The starting design was an antibody Fv set against dihydrofolate reductase from Kribbella speibonae, with its light chain (LC) making most of the contacts and its heavy chain (HC) holding one edge.

Target: MRKLIYGMNVTIDGYIAATGDDIGWSAPSDELFQWWLERELASGLSLYGRKVWEGMSAYWPTGDQQPDATAAQIEFARNWRDTRKVVFSSTIDKVDWNTRLVTGDAIAEITRLRAEDGDPMSIAGATLAAAVMRAGLIDEYQVVTHPVLVGGGTPFFTALDSWVNLDPVERRTFPGGVLLTRYETRR

Starting design: VH: EVKLVESGGGLVKPGGSLKLSCAASGFTISNAYMSWVRQTPEKRLEWVVSINKEGNKYYLDSVKGRFTVSRDNARNILYLQMTSLRSEDTAMYFCARIRSRSDGSGGGLDVWGAGTSVTVSS VL: DVLMTQTPLSLPVSLGDQASISCRSSQTKVLYYPRNQADWFLQKPGQSPKLLIYKTSNRASGVPDRFSGSGSGTDFTLKISRVEAEDLGVYYCFQSFKLQFTFGGGTKLEIK

Predicted starting complex, target first:
């Protein structure tokens, strides 16, 4: 089995993006970026919705070529190009950098991927994650909370038919008042 | 001292061509990220092209296919070959160095030439 | 494409005044991008632009300490604590993204 992790930068009021897909509030400190890097290095598979794929692919393929790239950014860009990725979209016509495009049933495909043995896989994108969360497939939540209220946008959470109990496994602070909380799904 | 000197500007008709030169001194152009930046008559600054140390070239969309950046490492000169010129290409063209540091302290255009004027009109 | 929205377009001052110029980046959509940074340039009449501030808050060599930069997220500010005659000209903010560069529209600092 491959563990499925849902983790995003989140505002205090529960959004992963402000109105207009604005994530400008989520810029990481160097310490938080190092945490994201280590998380990506430990990942065996990255699952993206369309908007996250568009955001990542707009920058990271050449992120190591920027004149101000740090060593951590160079490593992130190189790893990102090589990491096995799956993008779920019916509107994208081309993908690259070790990526497979899936236009069909996302839940069926993610269930099949969970049955593989390997390192954890991560999901990013609220629309995709909402469907997966309703299906009960999330094994761990990683919430990186920033000290900002944006008052609207794309929510991290979705409505559920019943409560899901979680076990806390980590709390960690980063510069700028950012808090990581990790929870495993109690089964 | 670090210096950039542009030349090759002038008056040209629409559809014409010009080749701009930028002579660099005080540093080796092949070890630097270099750029052409233009200033329109309205004083708007607009990036045109960059070339990194590896020779990868990145163009403003509106000039892609018409402009070509190149360098002569032996003479330490950066070039901008412009073809199919349009009236909106009228500007002062600056050669500039992109500040580059492997420790992440890079960024910015730290050295600029005085510019060379390009006028595209009938 | 990244846009840098700069305000105001014109800033009339008296010598000795404080001055404040704002810039907003439209770069809001790159996940894990570790920082939005802005640079600031001054172009005096008849001259090429000169770097004042790099990476939001760092003064370039030879820039007086009356210049300071700040910002986070998408919002950036250049401040001049006491305007001198040599500070007059046009100020541009600037951001790079994907080896493409975007300048703000400029702010003319001029005498009232």
């Amino acid at each position: 089995m491959r563990k499925l992790i849902y983790g995003m930068n989140v505002t205090i009021d529960g959004y992963i993006a402000a109105t207009g897909d604005d994530i400008g509030w989520s810029a990481p400190s160097d310490e938080l970026f190092q945490w994201w890097l280590e998380r990506e290095l430990a990942s065996g598979l990255s699952l993206y919705g369309r908007k996250v794929w568009e955001g990542m692919s707009a920058y990271w393929p050449t992120g190591d070529q920027q004149p101000d790239a740090t060593a951590a950014q160079i490593e992130f860009a190189r790893n990102w190009r090589d990491t096995r990725k799956v993008v779920f979209s019916s509107t994208i016509d081309k993908v690259d950098w070790n990526t497979r495009l899936v236009t069909g049933d996302a839940i069926a495909e993610i269930t099949r991927l969970r049955a593989e043995d390997g390192d954890p896989m991560s999901i990013a994108g609220a629309t995709l994650a909402a469907a997966v969360m309703r299906a009960g497939l999330i094994d761990e939540y990683q919430v990186v909370t920033h000290p900002v209220l944006v008052g609207g946008g794309t929510p991290f959470f979705t409505a559920l038919d019943s409560w899901v109990n979680l076990d806390p496994v980590e709390r960690r602070t980063f510069p700028g008042g950012v808090l990581l909380t990790r929870y495993e799904t109690r089964r | 001292e670090v210096k950039l000197v542009e030349s090759g500007g002038g008056l040209v008709k629409p559809g014409g061509s010009l080749k701009l030169s930028c002579a660099a001194s005080g540093f080796t152009i092949s070890n630097a990220y270099m750029s052409w930046v233009r200033q329109t008559p309205e004083k708007r600054l607009e990036w045109v092209v960059s070339i990194n140390k590896e020779g990868n070239k990145y163009y403003l969309d509106s000039v892609k296919g018409r402009f070509t950046v190149s360098r002569d490492n032996a003479r330490n000169i950066l070039y901008l070959q412009m073809t199919s010129l349009r009236s909106e290409d009228t500007a002062m063209y600056f050669c500039a160095r992109i500040r580059s540091r492997s420790d992440g302290s890079g960024g910015g255009l730290d050295v600029w030439g005085a510019g060379t004027s390009v006028t595209v009109s009938s | 494409d990244v846009l840098m929205t700069q305000t105001p377009l014109s800033l009339p001052v008296s010598l000795g005044d404080q001055a404040s110029i704002s810039c907003r980046s439209s770069q809001t959509k790159v996940l894990y991008y570790p920082r939005n940074q802005a640079d600031w340039f001054l172009q005096k009449p008849g001259q090429s632009p000169k770097l004042l501030i790099y990476k939001t808050s760092n003064r370039a060599s030879g820039v007086p300490d009356r210049f300071s930069g700040s910002g986070s997220g998408t919002d950036f500010t250049l401040k001049i604590s006491r305007v001198e005659a040599e500070d007059l000209g046009v100020y541009y903010c600037f951001q790079s993204f994907k080896l493409q560069f975007t300048f703000g529209g400029g702010t003319k600092l001029e005498i009232k």

Numbering runs sequentially along each chain, and residues without an HC or LC label are the target's. LC CDR1 lay against a hydrophobic patch including Ile23, Trp36, Met56 and Trp60. LC CDR3 met Ala58 and Tyr59, and shared the Gln65–Pro67 loop with the HC. All structures and binding changes here were computed, not observed in experiments.

The first trial paired LC p.Tyr32Phe with LC p.Pro34Leu in CDR1. The tyrosine had touched Trp36, Met56, Trp60 and Phe76, and the proline Trp60 and Gln73. The result was a predicted gain, and both were kept. LC Phe32 settled against Ile23, Val52, Gly55 and Met56, its backbone hydrogen-bonding to Trp60. LC Leu34 covered Tyr59 and Trp60, while LC Tyr33 moved onto Phe33, Trp36 and Met56. The rearranged loop probably fitted this oily surface better.

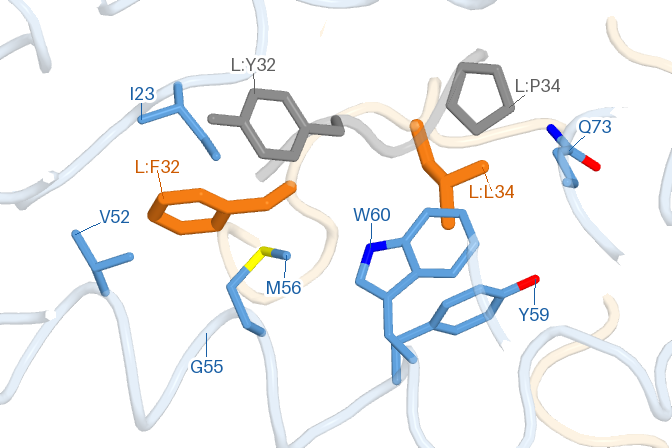
LC p.Tyr32Phe and LC p.Pro34Leu near Ile23, Met56, Tyr59 and Trp60, with old side chains gray, new ones orange and target residues blue. Throughout, dashed lines are the polar contacts of just the one model drawn; only those that persist from model to model count as bonds in the text.

Next came LC p.Lys29Thr, LC p.Val30Asn and, in CDR3, LC p.Lys98Asn. LC Lys29 had hydrogen-bonded to the Gly20 backbone, the valine had grazed Gly55, Ala58 and Tyr59, and LC Lys98 had bonded to the Ala58 backbone. The set was predicted to strengthen binding and became the best design so far. LC Thr29 met Asp22 and paired backbones with Ile23, while LC Asn30 made only light contact. LC Asn98 kept the Ala58 bond and added one from its backbone to Gln66. Shorter polar residues may have let both loops sit closer.

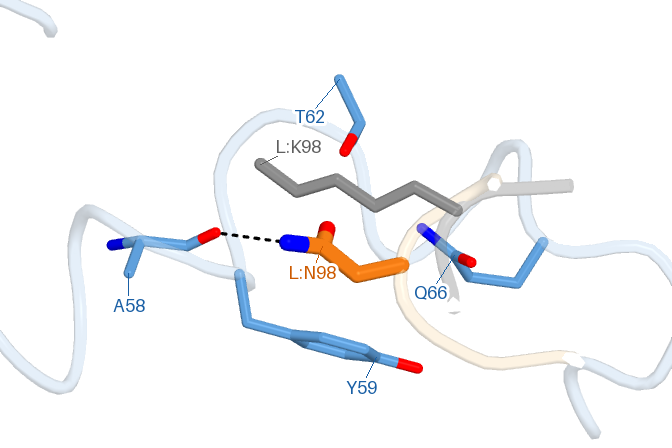
LC p.Lys98Asn with Ala58, Tyr59, Thr62 and Gln66.

HC p.Tyr58Asn and LC p.Tyr33Gly then removed a CDR2 hydrogen bond donor to Gln65 and the ring lying against Phe33, Trp36, Met56 and Phe76. Predicted binding was essentially unchanged, and neither was adopted. Both replacements made little or no contact, but the pose shifted, and new HC hydrogen bonds to the Gln65 and Pro67 backbones may have compensated.

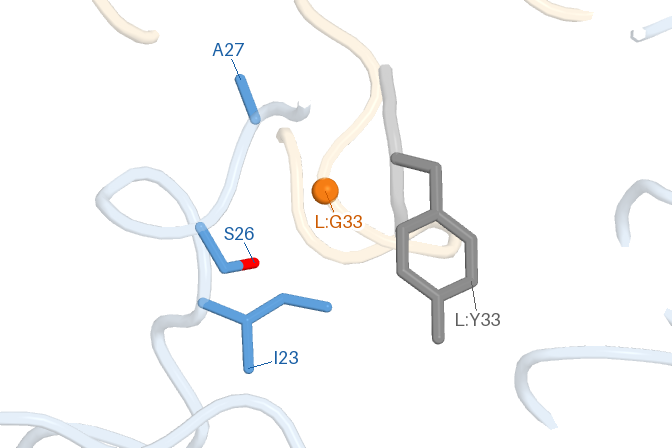
LC p.Tyr33Gly near Ile23, Ser26 and Ala27, with the old binder overlaid on the new pose.

HC p.Tyr58Asn returned alongside HC p.Gly104Ala and HC p.Gly107Thr, at CDR3 glycines that had brushed Thr70 and Asp68. This variant ranked lower. HC Thr107 reached Asp68, but the other new residues found no steady partner. The missing Gln65 bond may have gone uncompensated here, or the loop may have needed glycine's flexibility.

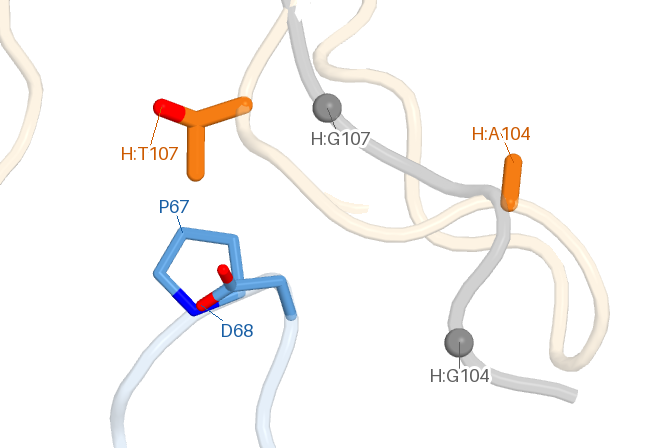
HC p.Gly107Thr and HC p.Gly104Ala near Pro67 and Asp68, with the old binder overlaid on the new pose.

Another trial combined HC p.Tyr58Ile, HC p.Ile98Val and HC p.Gly104Leu, altering contacts with Gln65, Pro67 and, faintly, Thr70. The predicted loss was large. The complex could not be modelled reliably, so no contacts were available to explain it.

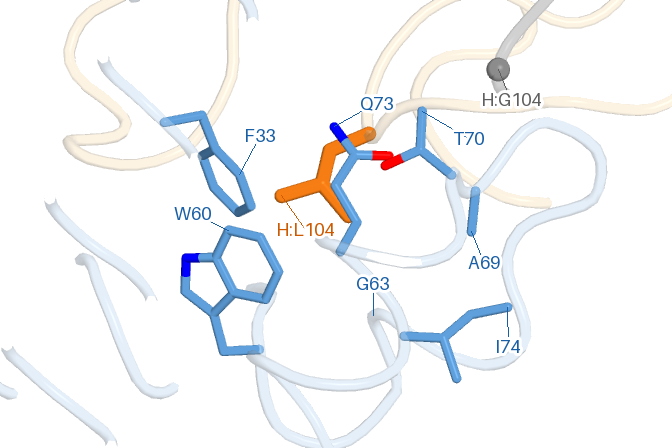
HC p.Gly104Leu near Ala69, Thr70 and Gln73, with the variant overlaid on the earlier design's pose.

HC p.Ser100Gly, at a CDR3 position without steady contact, accompanied LC p.Phe32Ala and LC p.Tyr33Phe, at the rings flanking Met56. Together they were expected to hurt badly. The glycine only skimmed Pro67, LC Ala32 touched just Tyr59, and LC Phe33 kept Trp36 and Met56 but lost Phe33 and Phe76. Poorer filling of the hydrophobic patch was a likely cause.

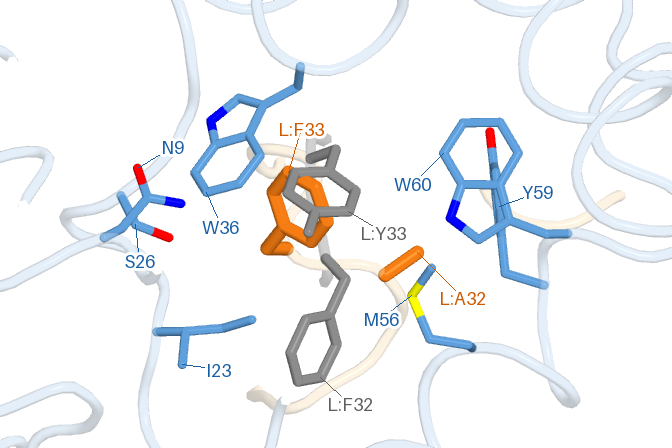
LC p.Tyr33Phe and LC p.Phe32Ala near Ile23, Trp36, Met56 and Tyr59.

HC p.Tyr33Leu and HC p.Asn56Phe replaced a CDR1 ring against Pro67 and a CDR2 amide just within reach of Gln65. They were predicted to weaken binding. The leucine still met Pro67 and the phenylalanine leaned on Gln65, but LC Arg35 lost its hydrogen bond to the Pro28 backbone. That distant change may have contributed, as the local contacts explained little.

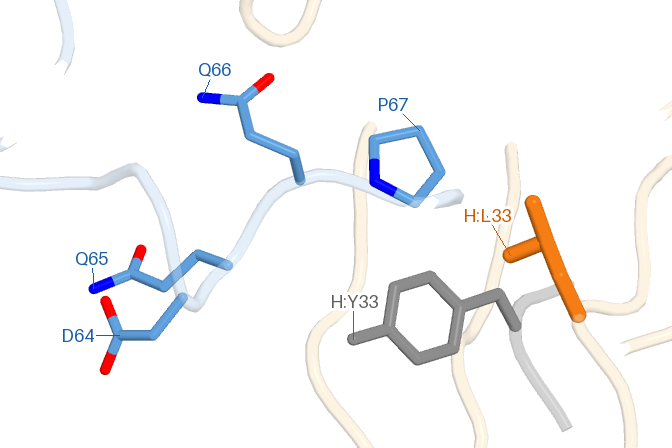
HC p.Tyr33Leu beside Asp64, Gln65, Gln66 and Pro67.

LC p.Tyr33His changed the ring contacting Phe33, Trp36, Met56 and Phe76, while LC p.Ser96Thr enlarged a CDR3 residue grazing Pro67. The pair ranked lower. Histidine kept the same neighbours and threonine met Pro67 more fully, so lost contacts were not the explanation. A smaller, more polar ring may have been a poorer match for these aromatic surroundings.

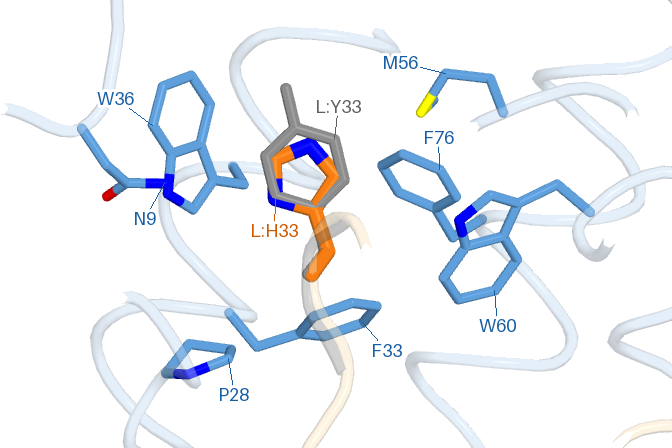
LC p.Tyr33His among Phe33, Trp36, Met56 and Phe76.

LC p.Thr29Trp, LC p.Arg35Trp and LC p.Phe97Tyr followed. The threonine had paired backbones with Ile23, the arginine had bonded to Pro28, and the phenylalanine had rested on Tyr59. A large predicted loss resulted. LC Trp29 and LC Tyr97 had no steady contact, and LC Trp35 lay on Ala27 and Pro28 without the hydrogen bond. Extra bulk apparently could not replace the original anchors.

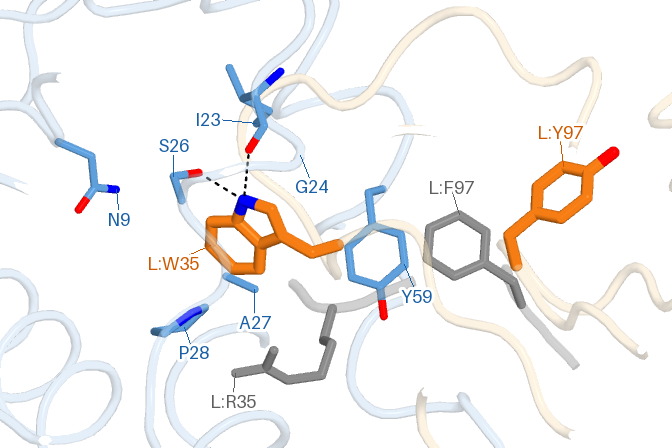
LC p.Arg35Trp and LC p.Phe97Tyr near Ala27, Pro28 and Tyr59.

HC p.Gly106His and LC p.Phe101Glu changed CDR3 residues that had skimmed Asp68 and pressed against Pro67, respectively. This variant ranked far lower. Histidine reached Asp68, but glutamate scarcely met Pro67, and the LC Arg35 bond disappeared. Trading a ring for a negative charge beside proline, near an aspartate, was plausibly costly.

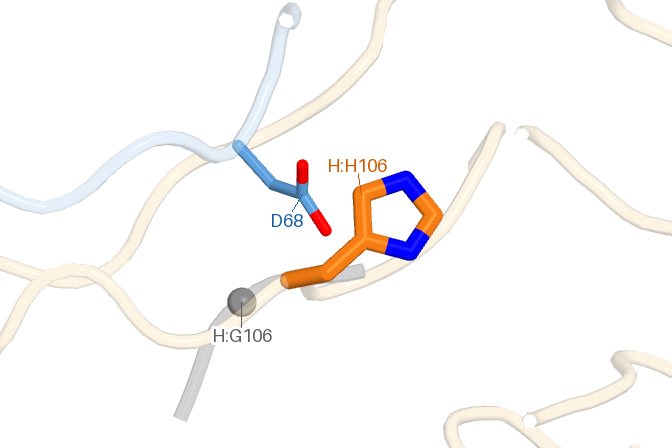
HC p.Gly106His beside Asp68, with the old binder overlaid on the new pose.

HC p.Gly104Leu and HC p.Gly106Lys put long side chains where glycines had brushed Thr70 and Asp68. They were expected to hurt. Neither made steady contact, even though lysine might have paired with Asp68, and LC Asn98 slipped off Tyr59. Again, the loop may have depended on its glycines.

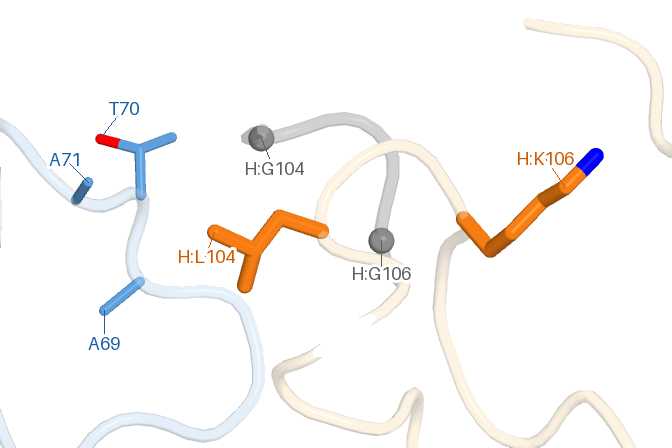
HC p.Gly104Leu and HC p.Gly106Lys near Ala69, Thr70 and Ala71.

HC p.Ser100Thr was then tried with LC p.Asn30Gly and LC p.Phe32Leu. The serine had been free, the asparagine had grazed Asp21, Ile23, Lys51 and Gly55, and the phenylalanine had spanned Ile23, Val52, Gly55 and Met56. Binding was predicted to weaken sharply. Threonine reached Pro67 and glycine stayed peripheral, while LC Leu32 lost Val52, Gly55 and the Trp60 bond. As with alanine earlier, this suggested that the site needed a ring.

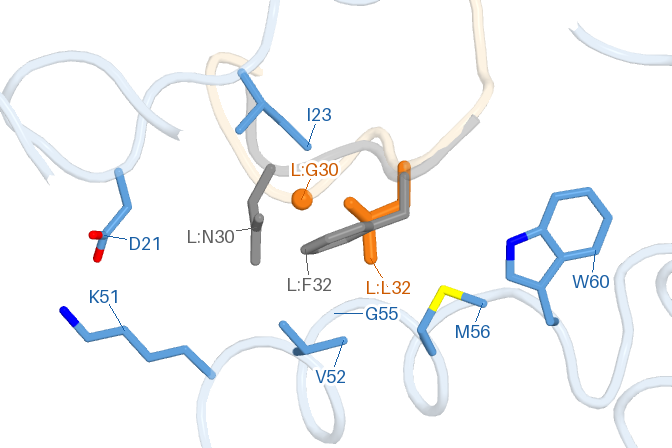
LC p.Phe32Leu and LC p.Asn30Gly near Ile23, Val52, Gly55 and Met56.

HC p.Asn52Ser, at a faint CDR2 contact with Gln65, came with LC p.Tyr33Arg, at the ring beside Trp36 and Met56. The predicted loss was steep. Serine made no steady contact, arginine only grazed Pro28, and the HC Tyr58 and LC Asn98 bonds to Gln65 and Ala58 broke. A charge probably suited the hydrophobic patch poorly, and new HC contacts did not compensate this time.

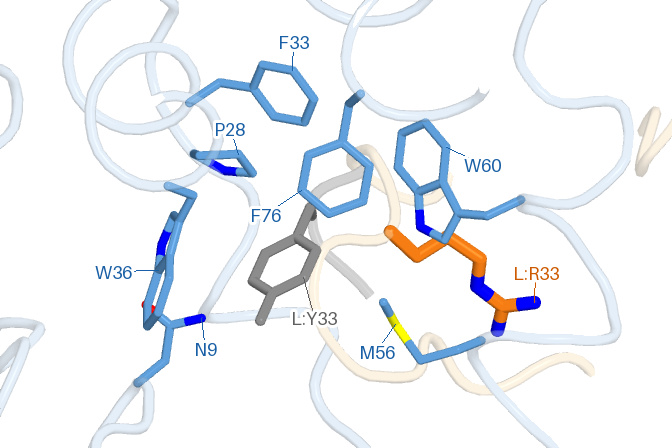
LC p.Tyr33Arg with Pro28, Phe33, Trp36 and Met56.

LC p.Thr29Leu, LC p.Leu34Thr and LC p.Leu99Asn altered residues that had engaged Asp22 and Ile23, Tyr59 and Trp60, and Gln66, respectively. The variant ranked much lower. LC Leu29 touched Ile23 without the backbone pairing, LC Thr34 left Trp60 and only skimmed Tyr59, and LC Asn99 kept just a backbone bond to Gln66. The loss of nonpolar cover probably contributed.

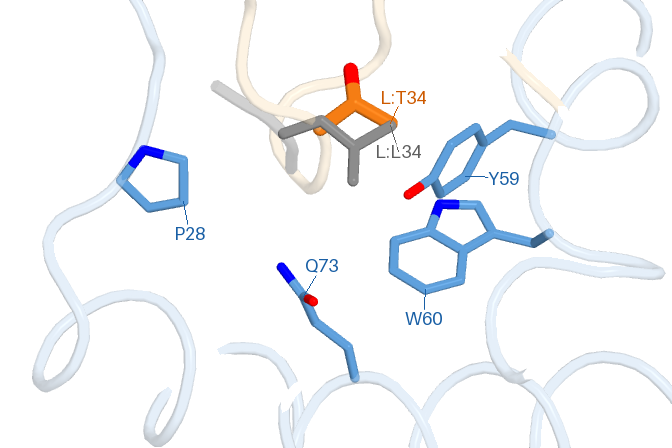
LC p.Leu34Thr near Pro28, Tyr59, Trp60 and Gln73.

HC p.Ser100Thr, at the uncommitted serine, was also paired with LC p.Leu99Phe, where leucine had rested on Gln66 and bonded to it through the backbone. The pair was expected to help and was kept. Threonine again met Pro67, and phenylalanine spread across Thr62, Gln65 and Gln66. HC Asn56 gained a hydrogen bond to Gln65, and LC Thr28 paired backbones with Ile23. Fuller coverage of the Gln65–Pro67 loop was the likely benefit, though neither substitution was tested alone.

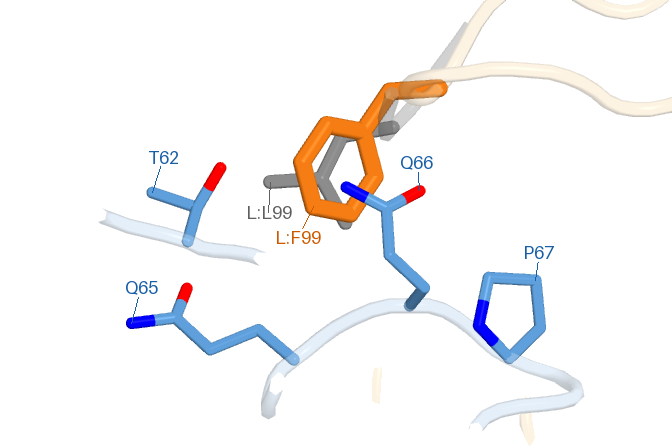
LC p.Leu99Phe with Thr62, Gln65, Gln66 and Pro67.

That design was the best overall, ranking far higher than the start, with a confidently predicted interface. It carried HC p.Ser100Thr and, on the LC, p.Lys29Thr, p.Val30Asn, p.Tyr32Phe, p.Pro34Leu, p.Lys98Asn and p.Leu99Phe.

Final design: VH: EVKLVESGGGLVKPGGSLKLSCAASGFTISNAYMSWVRQTPEKRLEWVVSINKEGNKYYLDSVKGRFTVSRDNARNILYLQMTSLRSEDTAMYFCARIRTRSDGSGGGLDVWGAGTSVTVSS VL: DVLMTQTPLSLPVSLGDQASISCRSSQTTNLFYLRNQADWFLQKPGQSPKLLIYKTSNRASGVPDRFSGSGSGTDFTLKISRVEAEDLGVYYCFQSFNFQFTFGGGTKLEIK

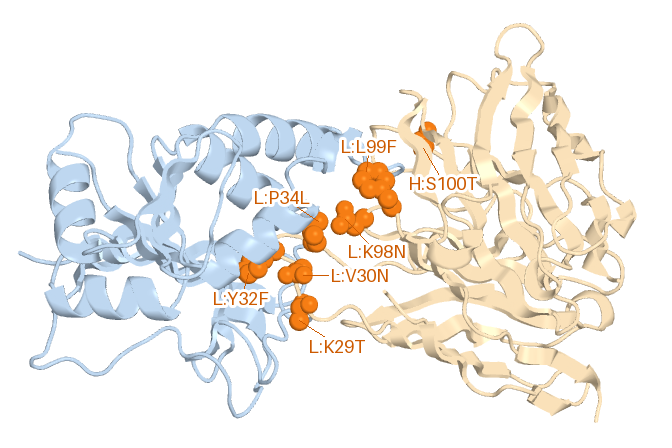
The whole final complex, with the target pale blue, the binder pale orange and side chains that differ from the start as orange spheres.

The predictions favored a hydrophobic LC CDR1 core: LC Phe32 against Ile23, Val52 and Met56, LC Tyr33 among the target's aromatics, and LC Leu34 over Tyr59 and Trp60. Around it, they favored short polar residues at LC 29, 30 and 98, and LC Arg35 bonding to the Pro28 backbone. The Gln65–Pro67 loop was best served by LC Phe99, a hydrogen-bonding HC Asn56, and HC Tyr33, HC Ile98 and HC Thr100 around Pro67.

Changes to avoid, judging from variants that all carried several substitutions, were shrinking LC Phe32, adding charge at LC 33 or 101, putting bulk at LC 29, and replacing the HC CDR3 glycines. LC Tyr33 was removed without predicted cost only when the pose shifted, so keeping it was the choice the predictions best supported.